The target was the minor capsid protein of Ligilactobacillus saerimneri.

Its sequence: MDLADQIQDKINALDLGITVDQGYLTGKQATEVVLYSLPGGTVVEEDFAGNKTERYMFEVTMRSQDQELINRTLFKIAELINDPNFTLTSNDNSFYFTDIEMLGFPHVVSIDVEEFAVYSLDFAVTIDVMNNSKG

The starting nanobody, numbered sequentially along its chain: QVQLVESGGGLVQAGGSLRLSCAASGFTSDILAMAWYRQAPGKEREWVAAIFVSSGSTKYADSVKGRFTISRDNAKNTVYLQMNSLKPEDTAVYYCYVNSDRIYWGQGTQVTVSA

A model of the two together, with the target as the first chain:
Amino acid sequence: MDLADQIQDKINALDLGITVDQGYLTGKQATEVVLYSLPGGTVVEEDFAGNKTERYMFEVTMRSQDQELINRTLFKIAELINDPNFTLTSNDNSFYFTDIEMLGFPHVVSIDVEEFAVYSLDFAVTIDVMNNSKG
Amino acid sequence: QVQLVESGGGLVQAGGSLRLSCAASGFTSDILAMAWYRQAPGKEREWVAAIFVSSGSTKYADSVKGRFTISRDNAKNTVYLQMNSLKPEDTAVYYCYVNSDRIYWGQGTQVTVSA
Repeated sequence: MDLADQIQDKINALDLGITVDQGYLTGKQATEVVLYSLPGGTVVEEDFAGNKTERYMFEVTMRSQDQELINRTLFKIAELINDPNFTLTSNDNSFYFTDIEMLGFPHVVSIDVEEFAVYSLDFAVTIDVMNNSKG
Repeated sequence: QVQLVESGGGLVQAGGSLRLSCAASGFTSDILAMAWYRQAPGKEREWVAAIFVSSGSTKYADSVKGRFTISRDNAKNTVYLQMNSLKPEDTAVYYCYVNSDRIYWGQGTQVTVSA
């Protein structure tokens, strides 16, 4: 299922000045932005044919000493997520996009003594997954 | 100097209404968004409602959708939260949030909803 790839592509289509990678913050770069897919999506609904509505949680996490850069970057992503025309299209037909929901504005996770700040933007994506079992 | 001053909290019975306000002053950068968060005892601070300043677009947490309304007075840089049909579960300290050059928080106002 290419859901995370499609989210990443949408975010990287913004003019952010930095590339968002999938995974965890590594600390190997002075400024780093990652898209983290929380494990264990939730089945919200299932029909008689076995088609499911599923809800998946995501975090965009950014680390930098420049808090204004973090704030501007994550706010642009928040504006994308809240655009009423936002949509995702699977390249392998593994899902159909239903909804995206911001779970809060960007918030501070940590700031260390060297002034590296970590902020997170949390959101949920709801999709329909068709039952591929041929009956 | 940036200041956020919340007001309008208090004690109210279930089914009642309150209107919170947050007056924002001292900003030298554009305000991008204003929001309300809340924190009940023993719980994490949670998002309640938000308004994007440029578009005027509003968003709500599912738990308050249809009962709470966020609005903004552009001339005064003041954000409001109209809280209707209040429930004991809405009891919390409510915090003003402003996104500008960085994130700013108010000191909070207590809302207590009695059964």

All structures, and the effect of every substitution, were inferred from computer predictions rather than measured.

The first mutant, F52->L/Y97->R/D101->Y, was predicted to be harmful. In the starting binder, F52 lay against target F75, F105 and their neighbours, Y97 touched target F105 and hydrogen-bonded to the P106 backbone, and D101 met target E68. The mutant could not be placed reliably, so the loss of two rings around target F105 was only a possible explanation.

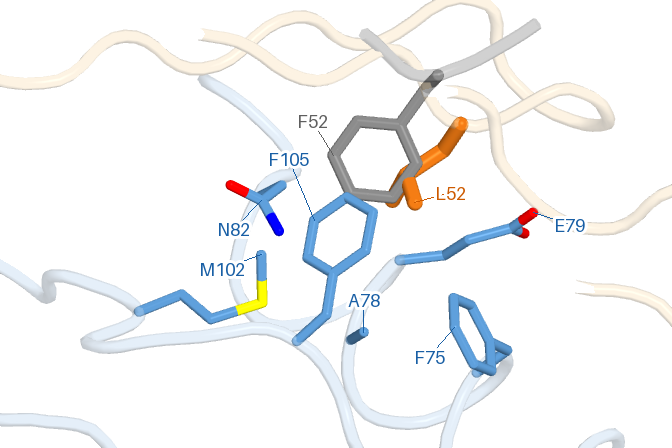
F52->L is shown near target F75 and F105, with the old side chain gray, the new one orange and target residues blue. These views use one predicted model apiece and draw its polar contacts as dashes; the text counts only contacts that most of the models share.

Again from the start came A50->Y/K59->H/R102->M, predicted to be very helpful. In CDR2, alanine 50 had touched only target F105, whereas tyrosine also reached target M102 and hydrogen-bonded to N82, which binder H59 still contacted. In CDR3, arginine 102 had merely grazed target N71, and methionine settled against Q67 and E68. Tyrosine plausibly suited a greasy patch with a polar edge, though its share of the gain was not isolated. This mutant became the running best.

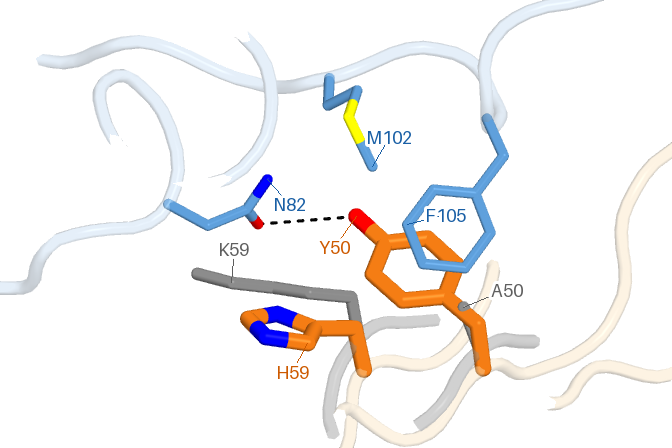
A50->Y and K59->H appear beside target N82, M102 and F105.

On that background, Y50->D/F52->W/Y97->R was predicted to be very harmful. All three original rings had touched target F105. No dependable pose emerged, but putting two charges beside that hydrophobic side chain probably carried a cost.

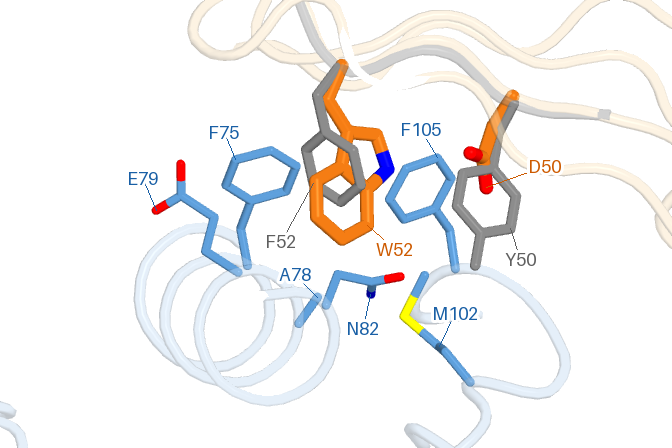
F52->W and Y50->D are overlaid on the earlier pose, near target F75, N82 and F105.

For Y97->L/I103->L, the prediction was strongly harmful. Binder Y97 had supplied both a ring against target F105 and a hydrogen bond to the P106 backbone, while binder I103 rested on target Y119. Leucine's side chain could not make that bond, a reasonable suspect, although the new contacts were uncertain.

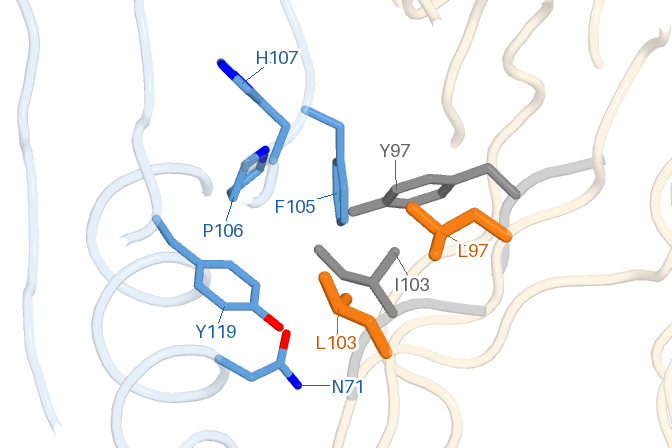
I103->L and Y97->L are drawn with target F105, P106 and Y119.

Next, L32->S/N99->F/I103->V was predicted to do considerable harm. Binder L32 and N99 had both leaned on target F75, with N99 also hydrogen-bonding to target N71. Shrinking residues 32 and 103 may have reduced the cover over target F75 and Y119, but without a trustworthy pose, no single substitution could be blamed.

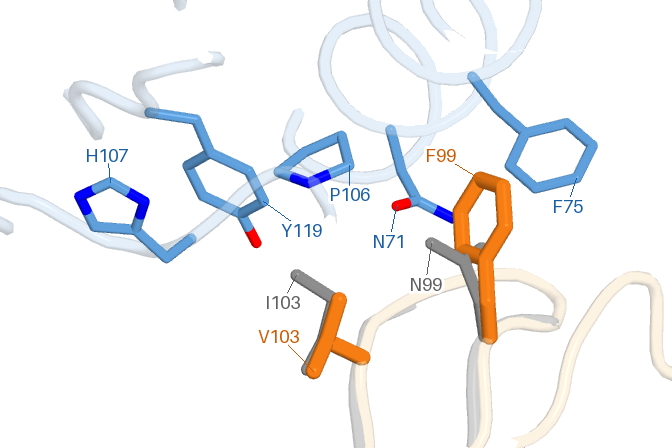
N99->F and I103->V are superimposed on the earlier pose, beside target N71, F75 and Y119.

The pair H59->K/S100->G came out as very harmful in the prediction. Lysine only brushed target N82, and binder N99 lost contact with target F75, yet glycine kept the backbone hydrogen bond to target N71. These small shifts hardly explained so large a drop. Perhaps glycine made CDR3 too flexible.

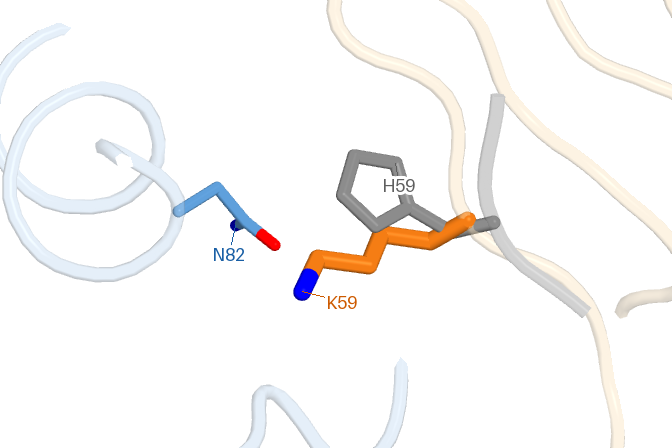
H59->K is shown next to target N82.

With A35->W/N99->T/D101->R, the predicted effect was severely harmful. Binder A35 had sat against target F105, and binder N99 and D101 had both hydrogen-bonded to target N71. Arginine might have complemented target E68, while tryptophan may have crowded a space that suited alanine. The model offered no reliable arrangement in which to check either idea.

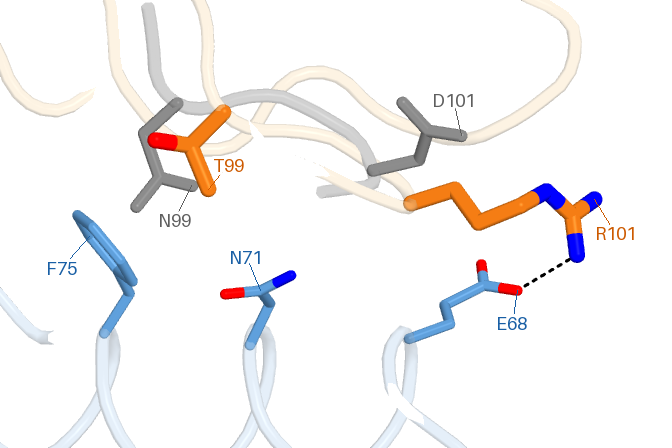
D101->R and N99->T appear with target E68, N71 and F75.

The mutant L32->Y/F52->P/D101->S was predicted to be very harmful. It did gain contacts, as binder Y32 and S101 both hydrogen-bonded to target E68. But proline 52 no longer reached target N82 or F105. Although binder W47 now touched F105, A33 and A35 lost it, and Y37 lost its bond to the F105 backbone. The extra polar contacts apparently could not repay the disruption around that ring.

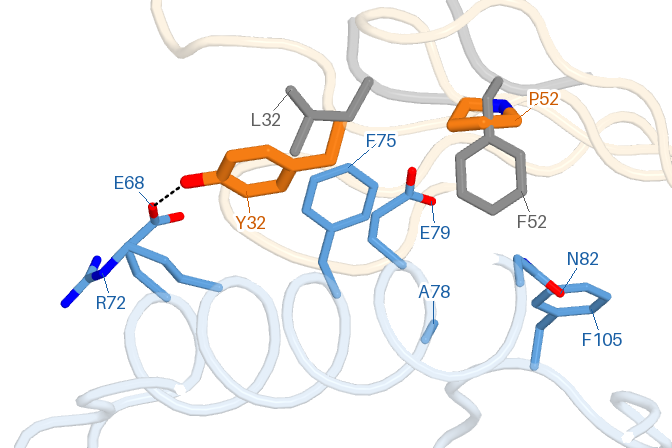
F52->P and L32->Y are drawn among target E68, R72, F75 and F105.

Substantial harm was predicted for S100->Q/D101->G. Both original residues had hydrogen-bonded to target N71 through their backbones. Such bonds depend on loop shape, which these substitutions may have altered, though the mutant's placement was unresolved.

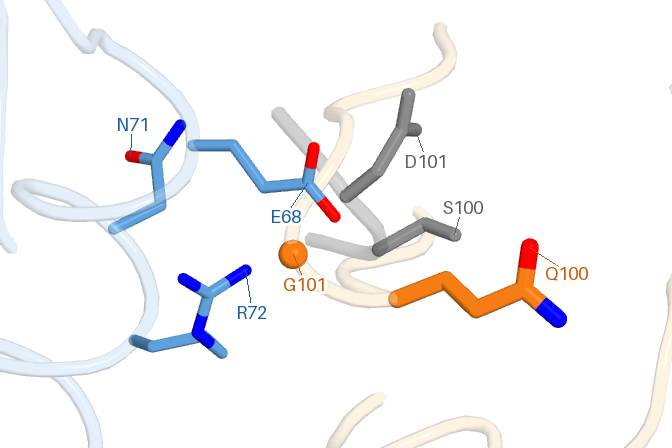
D101->G and S100->Q are shown near target E68, N71 and R72.

Then came Y50->N/F52->R/N99->R, predicted to be strongly harmful. The original residues had together covered target F75 and F105. No convincing complex formed, and I would suspect the cost of stripping water from an amide and two charged groups to set them against those rings.

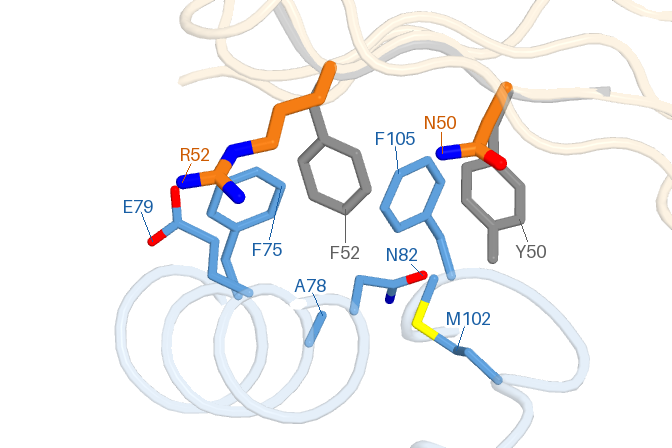
F52->R and Y50->N are laid onto the earlier pose, with target F75, E79, N82 and F105.

The combination H59->K/N99->M was predicted to be helpful. Methionine gave up asparagine's hydrogen bond to target N71 but nestled against N71, F75 and P106, suggesting that this site rewarded hydrophobic bulk. Binder D101 also gained a backbone-to-backbone bond with target E68. Lysine 59 only skimmed the target and had now appeared with both outcomes, making it a less likely driver. Both substitutions entered the running best.

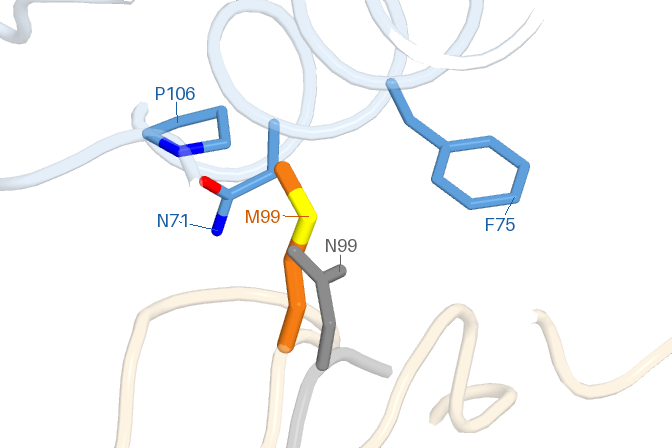
N99->M appears beside target N71, F75 and P106.

From there, A33->I/S100->N/M102->L was predicted to be highly harmful. Binder A33 had touched target F105, the S100 backbone had bonded to target N71, and binder M102 had met target Q67. Branched isoleucine may have been too large beside F105, but the pose was too uncertain to tell.

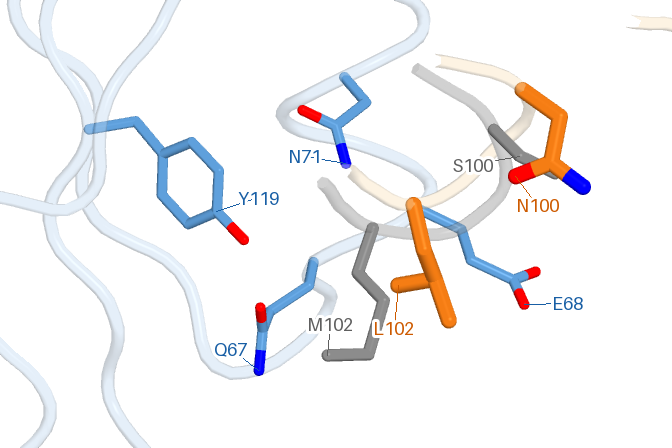
Binder M102->L and S100->N are drawn with target Q67, E68 and N71.

The prediction for Y50->V/F52->R/D101->R was very harmful. Valine lacked the reach and the hydroxyl with which binder Y50 had engaged target M102 and N82, and arginine 52 put a charge where a ring had met target F75 and F105. Nearby target E79 and E68 apparently offered the arginines too little compensation, though no reliable pose showed this.

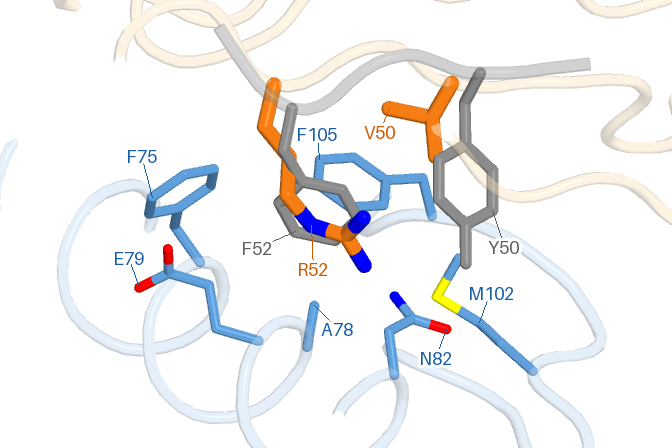
F52->R and Y50->V are shown among target F75, N82, M102 and F105.

The mutant F52->I/M99->F/I103->T was predicted to be helpful. Isoleucine 52 let go of target A78 and E79 but kept F75, N82 and F105. Phenylalanine 99 retained methionine's partners and added target F105, while threonine 103 still touched target Y119. A backbone bond to target N71 passed from binder D101 to binder M102. A ring spanning both target phenylalanines was a plausible source of the gain, so the earlier harm with F99 probably reflected its companion substitutions or background. All three substitutions joined the running best.

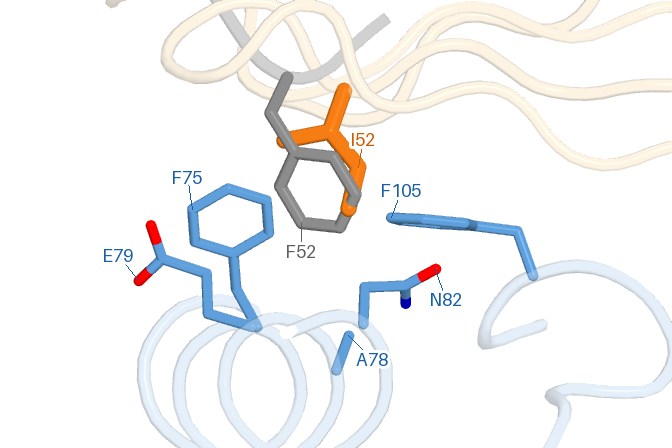
F52->I appears with target F75, A78, E79, N82 and F105.

Built on that design, S100->T/D101->G was predicted to be very harmful. Binder S100 had bonded to target N71 through its backbone, and D101 had rested against target E68. The new contacts could not be established, but a branched residue followed by glycine may have reshaped the loop.

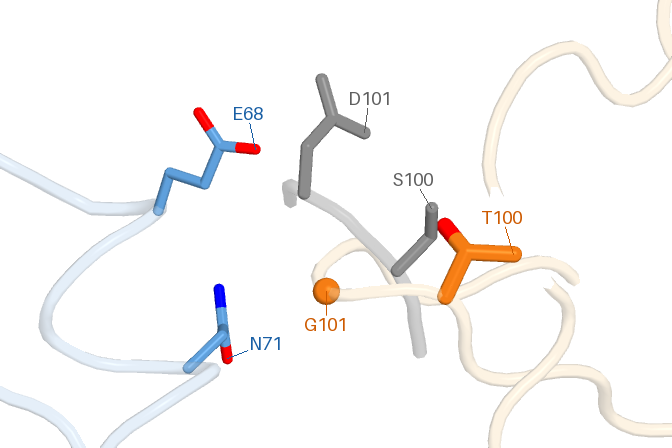
D101->G and S100->T are drawn beside target E68 and N71.

The overall best carried A50->Y/F52->I/N99->F/R102->M/I103->T, with position 59 back at lysine, and its predicted interface was far better than the starting one.

Its sequence: QVQLVESGGGLVQAGGSLRLSCAASGFTSDILAMAWYRQAPGKEREWVAYIIVSSGSTKYADSVKGRFTISRDNAKNTVYLQMNSLKPEDTAVYYCYVFSDMTYWGQGTQVTVSA

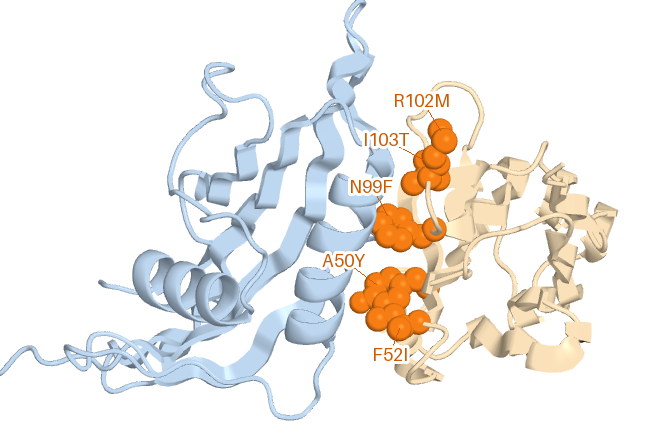
The whole final complex is shown with the target pale blue, the binder pale orange and side chains that differ from the start as orange spheres.

So what did this target want? The predictions favored hydrophobic cover over target F75 and F105, supplied by binder L32, a small A33, isoleucine or phenylalanine at 52, and phenylalanine or methionine at 99. They favored binder tyrosines at 50 and 97, which combined packing with hydrogen bonds to target N82 and the P106 backbone. Framework Y37 and W47, never varied, met the target loop from L103 to F105, while binder M102 and T103 reached target Q67 and Y119.

Because substitutions always came in groups, the warnings were tentative. The predictions favored avoiding charges at binder positions 50, 52, 97 and 99, bulk at 33 and 35, proline at 52, and glycine at 100 or 101. They also favored keeping binder S100, whose backbone held target N71, since every mutant that replaced it was predicted to be very harmful.